Editing a minibinder against a Spongiibacteraceae transporting ATPase

The target is a transporting ATPase from Spongiibacteraceae, possibly just one domain of it. Every structure and binding effect described here is computed, not measured.

Target sequence: MTERAIHAAAVAPAVAPAAALAADQRIAEVFARCFARGENCLLCGGADEPLYQPASGEQANTIFYRDDFARSALHEVAHWCIAGEQRRKLLDYGYWYEPDGRSAEQQQQFELVERKPQALEWFFCLASGLPFALSIDNLDAAPGDNFSFALAVWQQARRYLREGLPGRATSFQQALAIEFGGVGAPSERDLPLAALWR

Starting binder, 90 residues: MVEVNDKGDRLIHYKFDEEESGVTEEMFEEIVETGSEYFSEYAKKKKAELEAVILKDDEDEDERQVVVAFRLTFPDGTKEYIPFYLYIKK

Structure prediction before any mutation:
Amino acid sequence: MTERAIHAAAVAPAVAPAAALAADQRIAEVFARCFARGENCLLCGGADEPLYQPASGEQANTIFYRDDFARSALHEVAHWCIAGEQRRKLLDYGYWYEPDGRSAEQQQQFELVERKPQALEWFFCLASGLPFALSIDNLDAAPGDNFSFALAVWQQARRYLREGLPGRATSFQQALAIEFGGVGAPSERDLPLAALWR
Amino acid sequence: MVEVNDKGDRLIHYKFDEEESGVTEEMFEEIVETGSEYFSEYAKKKKAELEAVILKDDEDEDERQVVVAFRLTFPDGTKEYIPFYLYIKK
Repeated sequence: MTERAIHAAAVAPAVAPAAALAADQRIAEVFARCFARGENCLLCGGADEPLYQPASGEQANTIFYRDDFARSALHEVAHWCIAGEQRRKLLDYGYWYEPDGRSAEQQQQFELVERKPQALEWFFCLASGLPFALSIDNLDAAPGDNFSFALAVWQQARRYLREGLPGRATSFQQALAIEFGGVGAPSERDLPLAALWR
Repeated sequence: MVEVNDKGDRLIHYKFDEEESGVTEEMFEEIVETGSEYFSEYAKKKKAELEAVILKDDEDEDERQVVVAFRLTFPDGTKEYIPFYLYIKK
């Protein structure tokens, strides 16, 4: 017995190199491989709130996601994939939070805006091997409103399954599946309605 | 939108999605099964019994229009309905 058994404890294998990238950083690298050259667009973390900043001077178009959250990164890319060319020329803050709940009209607008991006995000999560859940941040939402939104996202995901994803989303999904080894060709069994509120 | 009928039952209406014509019978069954599970927690908090019921079922050559509701029955016998309007493709 060596007098200093602390040598084994001091070099525990748990001190693995920090070279392994976190999931959000890997997602950002996938995004850059897909879009940095062809779309002049980058995906960056560290924001307090999500933000899309159009290109200016030497700065590329930039999607900022919240902190280091992989789900925030995928969510913002999904919105970017839906956004039209004119929308992508504008500075954009995503202000869909309503602290006192939504009126019926506000709820309808939320569903119209979020249905497609959250369906895309579900495909991105499957490709990345990440769990998906709806982003529902209305604290006063009636249970029926949340279920109605889940139905809308689910029907949209089924439509994407039949008809295909938008072109940028197709490229990103395939690249995510290659990087992460997740589900790149999902079927109906990968998209159960019950999965939307885990 | 909440509506109260002559018996004091509550009806909570949700808007139709104009693109819902693609719902299959298999999807409809999944909606009922999953909704029954989802709303069971809400019913439990309200100390109510939960049941899925059909409020409307109209059918033509190509489509079936169904209103399925998740119904809560309270201890005093009053009911709350959470209806969903579906177009079911044959």

The binder lays its first helix across a largely hydrophobic surface. Its Met27, Ile31, Thr34, Tyr38, Phe39 and Tyr42, joined by Phe84 from a strand, cover target Pro143, Phe147, Leu151, Trp154, Leu193 and Trp197. Binder Asp17 and Glu30 form salt bridges with target Arg115 and Arg158, respectively. Each design below is compared with the baseline, the best design up to that point. Residues belong to the binder unless labelled as the target's.

1. Glu29Leu/Phe84Leu is predicted to hold the target more loosely than the baseline. Position 29, on the helix, makes no lasting contact in either form. Leu84 still meets target Phe147 and Leu151 but no longer Ser148, suggesting that the broad aromatic ring fills this space better. The start remains the baseline.

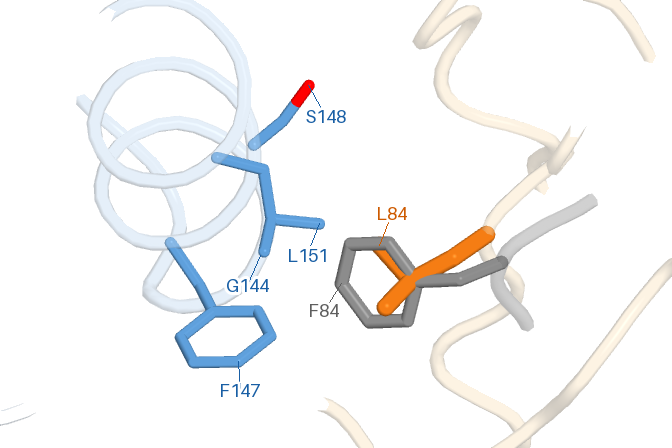
Phe84Leu beside target Phe147, Ser148 and Leu151, with the old side chain gray, the new one orange and target residues blue. Here and below, any dashes link polar atoms that lie close in one sampled model; the text follows the consensus of the predictions, so the two can differ.

2. With Met27Ser/Ile31Leu, binding is expected to weaken sharply. Ser27 still touches target Trp154 but trades methionine's packing against target Arg158 for a hydrogen bond. Leu31 keeps isoleucine's partners, target Leu151 and Trp154. Lost nonpolar bulk or altered branching could be responsible, and neither edit is kept.

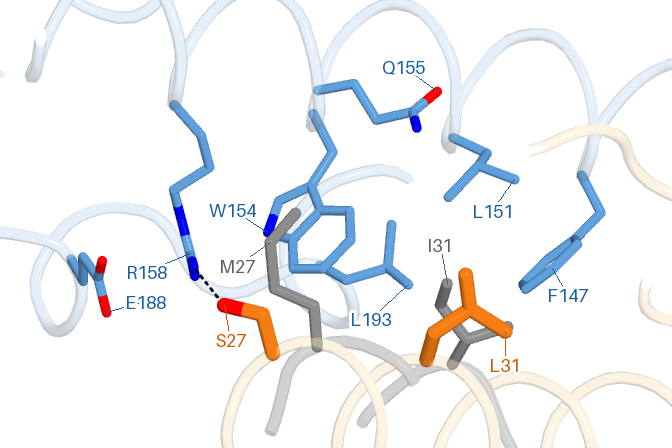
Met27Ser and Ile31Leu near target Leu151, Trp154 and Arg158.

3. For Tyr14Trp/Thr34Ile, predicted affinity falls steeply. In the baseline, loop residue Tyr14 hydrogen-bonds to the backbone of target Gly144 and Asp145, while Thr34 rests against target Leu193, Ala194 and Trp197. Both replacements are larger and may crowd these sites, but the variant cannot be placed reliably enough to tell. It is discarded.

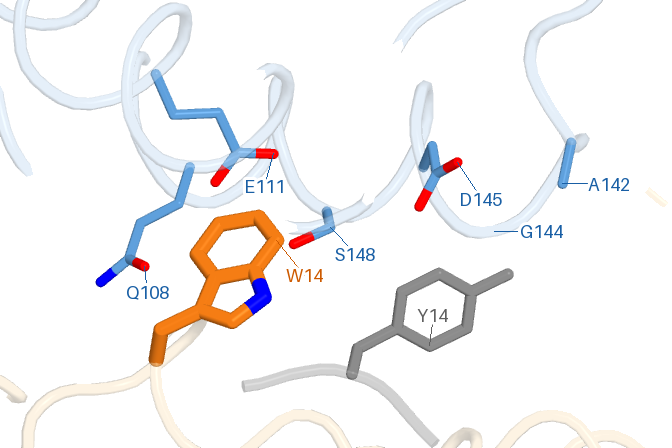
Tyr14Trp, laid onto the earlier pose, near target Gly144, Asp145 and Ser148.

4. The Val23Asp/Thr34Val design binds far less tightly in the model. Asp23 gives up valine's glancing contact with target Gln155, and Val34 loses target Trp197. The binder shifts, gaining a salt bridge from Arg10 to target Asp145 while Tyr14 stops packing on target Gly144 and Asp145. Valine is about threonine's size, so bulk alone is an unlikely explanation. The baseline stands.

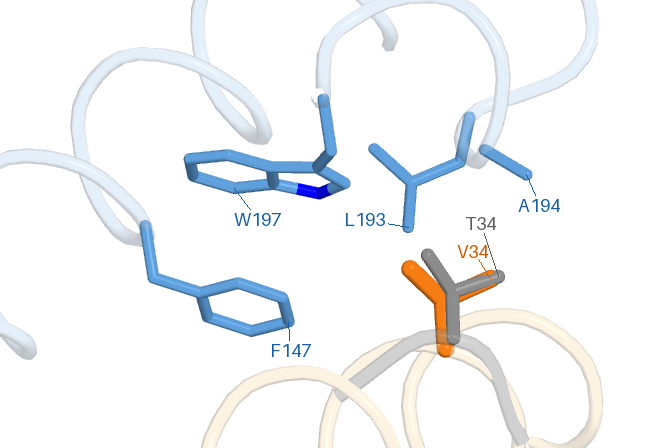
Thr34Val beside target Leu193, Ala194 and Trp197.

5. Tyr14Phe/Glu19Tyr has a much looser predicted grip. Lacking a hydroxyl, Phe14 makes none of tyrosine's hydrogen bonds and only grazes target Ser148 in a shifted pose. Loop position 19 has no stable partner before or after. A polar group at 14 may therefore matter. Both edits are dropped.

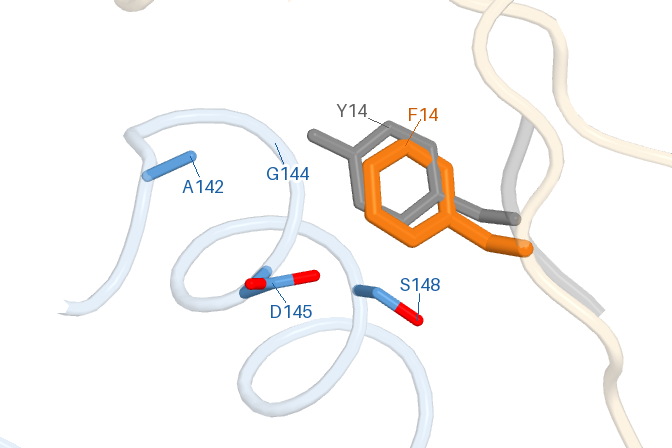
Tyr14Phe near target Gly144, Asp145 and Ser148.

6. Glu20Asp/Thr34Ala should strengthen binding, according to the calculation. Glu20 only brushes target Gln155, whereas the shorter Asp20 forms a salt bridge with target Arg162. Ala34 still nestles against target Leu193 and Trp197, although Tyr38 loses its contacts with target Pro143. The new charge pair may help, or a small methyl group may let the helix seat better. This design becomes the baseline.

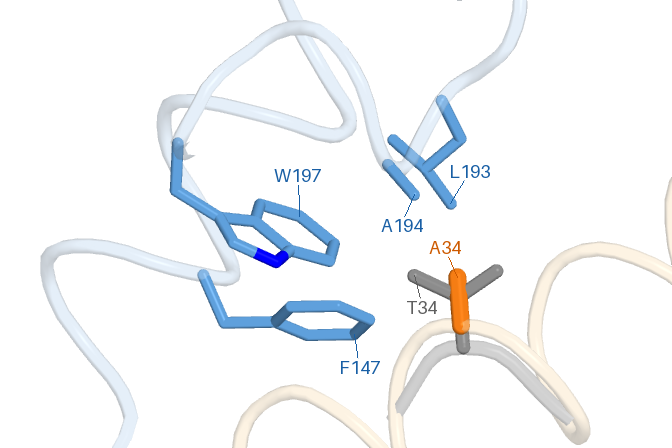
Thr34Ala beside target Leu193, Ala194 and Trp197.

7. Computed affinity drops a long way with Ala34Ser/Tyr38Ile. The pose moves, and Ser34 exchanges target Trp197 for Phe147. Ile38 touches target Phe147 and Trp197 as tyrosine does, but offers them no flat ring. A hydroxyl among greasy neighbours and a missing aromatic face are both plausible costs. Design 6 remains the baseline.

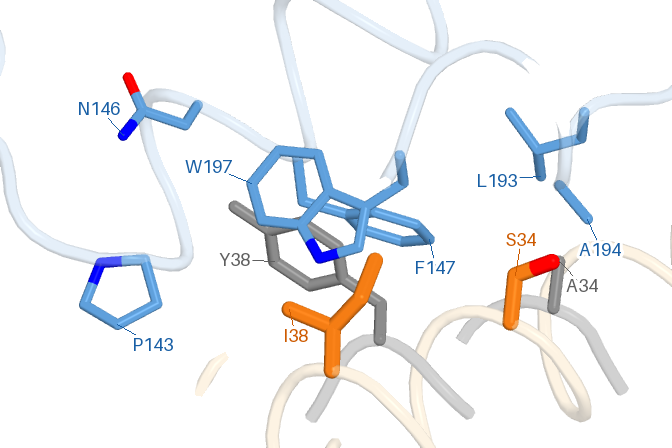
Ala34Ser and Tyr38Ile near target Phe147, Leu193 and Trp197.

8. The Tyr14Thr/Gly22Arg design is predicted to bind more tightly. Tyr14, which lies on target Ser148 in the baseline, gives way to a threonine against target Gly144. Arg22 turns a faint contact with target Gln155 into a hydrogen bond through its own backbone. As the binder resettles, Asp20 reaches target Arg115 and Ala152, and Tyr38 regains target Pro143. The benefit may come from this better-seated loop, though neither edit can be credited alone. Both enter the baseline.

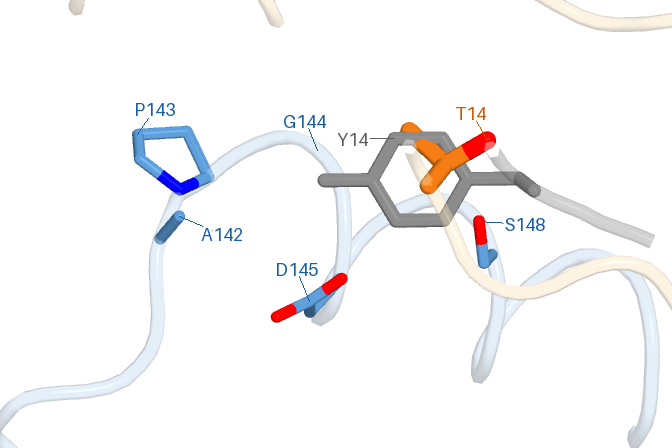
Tyr14Thr near target Pro143, Gly144 and Ser148.

9. Lys15Ser/Gly35Tyr leaves the modelled hold much looser. Lys15 skims a polar patch that includes target Glu111 and Asp145, while Ser15 makes a backbone hydrogen bond to target Ser148. On the helix, Tyr35 presses on target Phe147, which glycine scarcely reaches. Yet Phe84 loses target Leu151, Asp20 loses target Ala152, and Arg22 loses its hydrogen bond. The added ring may be wedging established contacts apart. Design 8 stays.

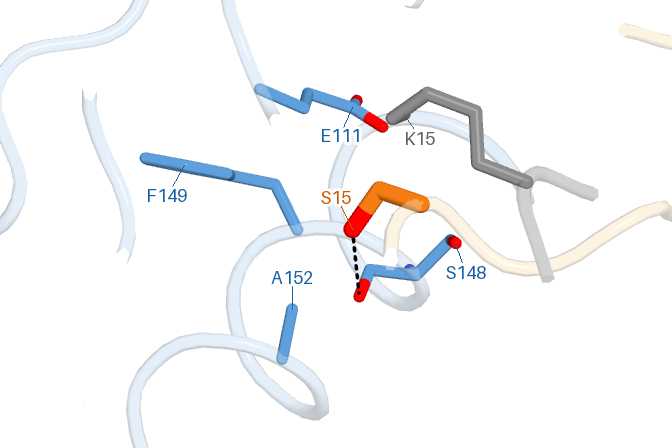
Lys15Ser, with the old binder laid onto the new pose, near target Glu111 and Ser148.

10. With Lys15Ile/Ile82Asp, a large loss of binding is expected. Ile15 touches the polar patch only lightly, and strand position 82 stays at the fringe of target Gly144. Asp20 again leaves target Ala152, and Arg22's hydrogen bond disappears. Lysine's charge may suit the nearby acidic residues, or aspartate may unsettle the strand, but such slight contacts explain little. Neither edit is kept.

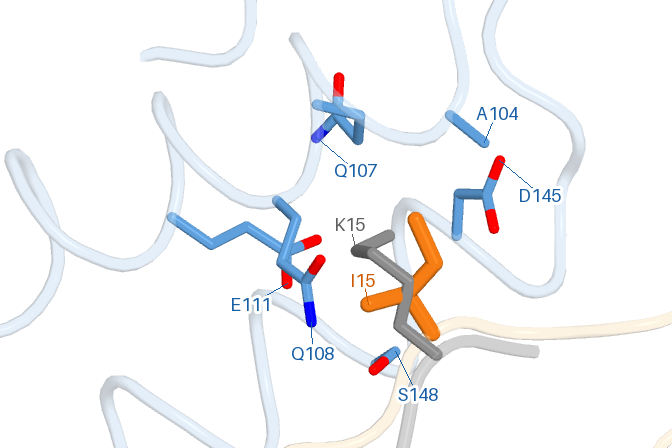
Lys15Ile near target Gln108, Glu111, Asp145 and Ser148.

11. Glu19Ser/Tyr38Val lowers predicted affinity substantially. In the baseline, Glu19 now forms salt bridges with target Arg115 and Arg159, and serine makes neither. Val38 keeps target Phe147 and Trp197 but falls short of Pro143. Together with design 7, this suggests that a branched aliphatic side chain is a poor substitute for the ring at 38. The baseline is unchanged.

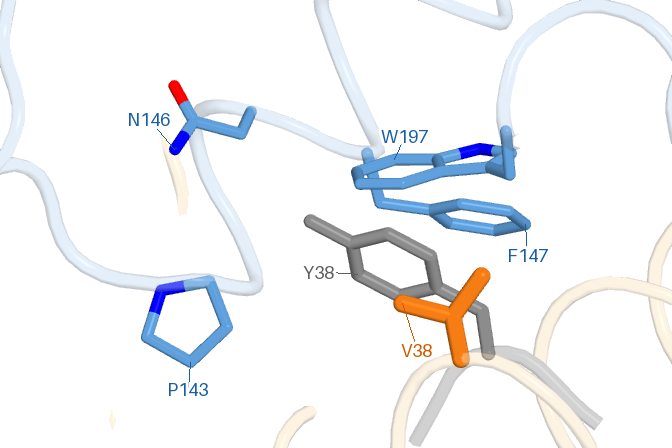
Tyr38Val beside target Pro143, Phe147 and Trp197.

12. The Asp17Glu/Tyr42Phe design binds about as tightly as the baseline in the prediction. The longer Glu17 loses the salt bridge to target Arg115, while Thr14 gains a hydrogen bond to target Ser148. Phe42 rests on target Pro143 just as tyrosine does, so the hydroxyl appears dispensable. Design 8 is retained.

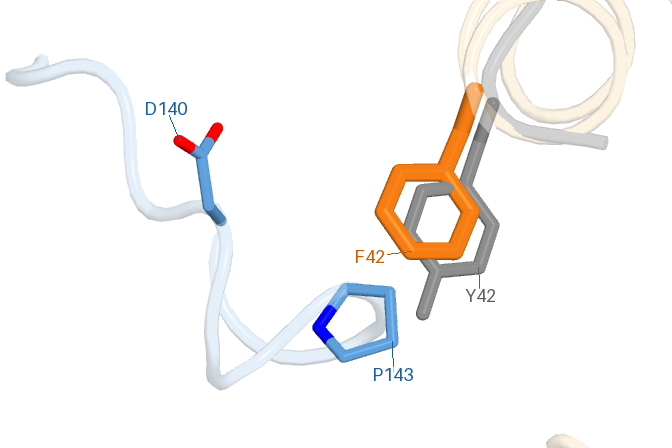
Tyr42Phe near target Asp140 and Pro143.

13. Phe39Thr/Tyr42Leu gives a far weaker computed hold. Phe39 covers target Pro143, Gly144 and Phe147, and Tyr42 also lies on that proline. Neither replacement keeps a lasting contact, and Ile31 loses target Phe147 too. Aromatic faces pack well against proline, so removing both probably unseats this end of the helix. The edits are set aside.

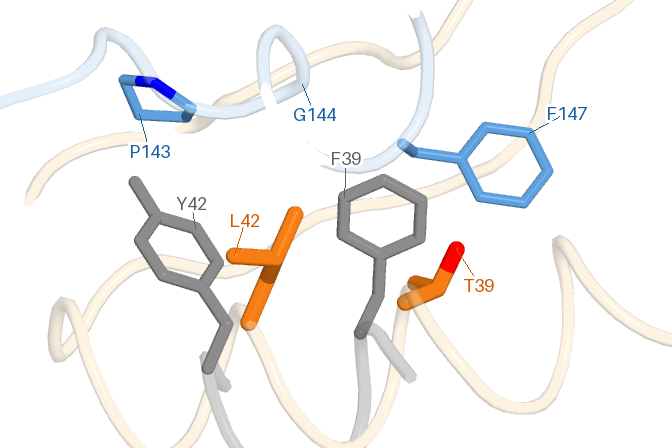
Phe39Thr and Tyr42Leu near target Pro143, Gly144 and Phe147.

14. Arg22Val/Phe84Thr is expected to weaken binding. Val22 lacks the backbone hydrogen bond to target Gln155, and the small, polar Thr84 hardly reaches target Phe147 and Leu151. Phe70 picks up contact with target Phe147, but Tyr38 loses target Pro143. As in design 1, shrinking position 84 seems costly. The baseline holds.

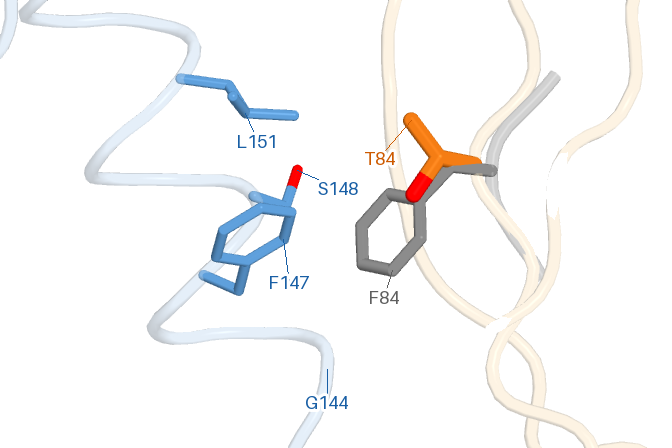
Phe84Thr near target Phe147, Ser148 and Leu151.

15. For Glu19Lys/Asp20Trp, predicted affinity is roughly level. Both positions lose all stable contacts, including their salt bridges to target Arg115 and Arg159. Tyr38 and Phe39 leave target Pro143, but Ile12 and Ile82 move onto it, and Phe16 meets target Gln108. This repacking may compensate, and it suggests the loop's salt bridges are not essential. The edits are not adopted.

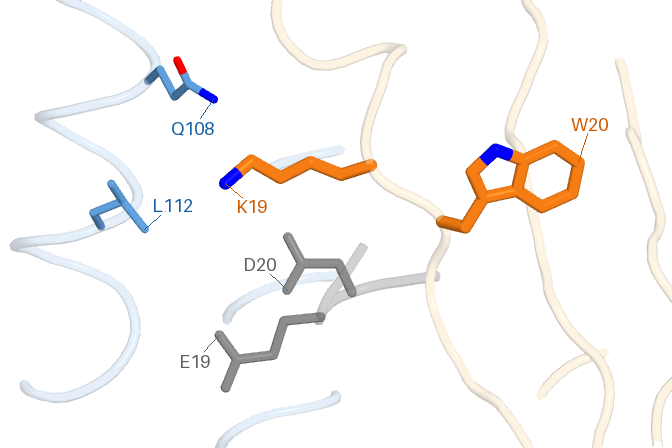
Glu19Lys and Asp20Trp, with the old binder laid onto the new pose, near target Gln108 and Leu112.

The best overall is design 8, which carries Tyr14Thr/Glu20Asp/Gly22Arg/Thr34Ala. It is predicted to bind far better than the start, with a confidently modelled interface.

Final sequence: MVEVNDKGDRLIHTKFDEEDSRVTEEMFEEIVEAGSEYFSEYAKKKKAELEAVILKDDEDEDERQVVVAFRLTFPDGTKEYIPFYLYIKK

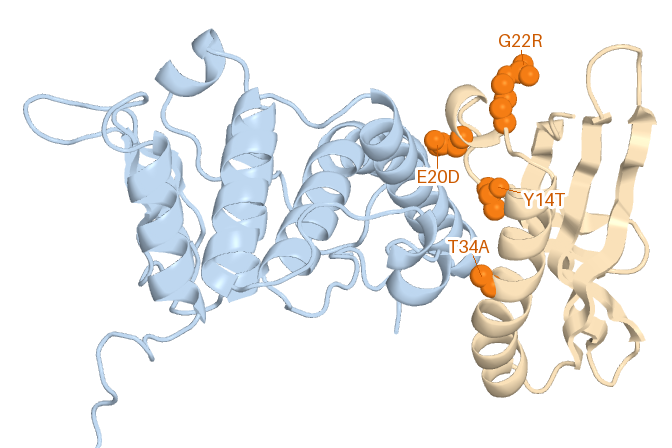
The final complex, with the target pale blue, the binder pale orange and side chains that differ from the start as orange spheres.

Since the edits come in pairs, preferences at single positions are inferences. The predictions favor aromatic rings at binder positions 38, 39, 42 and 84 over target Pro143, Phe147, Leu151 and Trp197, with either tyrosine or phenylalanine at 42. They favor keeping nonpolar Met27 and Ile31 against target Trp154, a small alanine at 34 and glycine at 35. In the loop, they favor polar Thr14, Lys15, and Arg22 with its backbone bond to target Gln155. Acidic residues at 17, 19 and 20 complement target Arg115 and Arg159 but appear replaceable, while the salt bridges from Glu30 to target Arg158 and Glu37 to target Arg198 are untested. The changes to avoid, on these predictions, are shrinking the aromatic cluster, adding bulk at 34 or 35, and placing a ring without a hydroxyl at 14.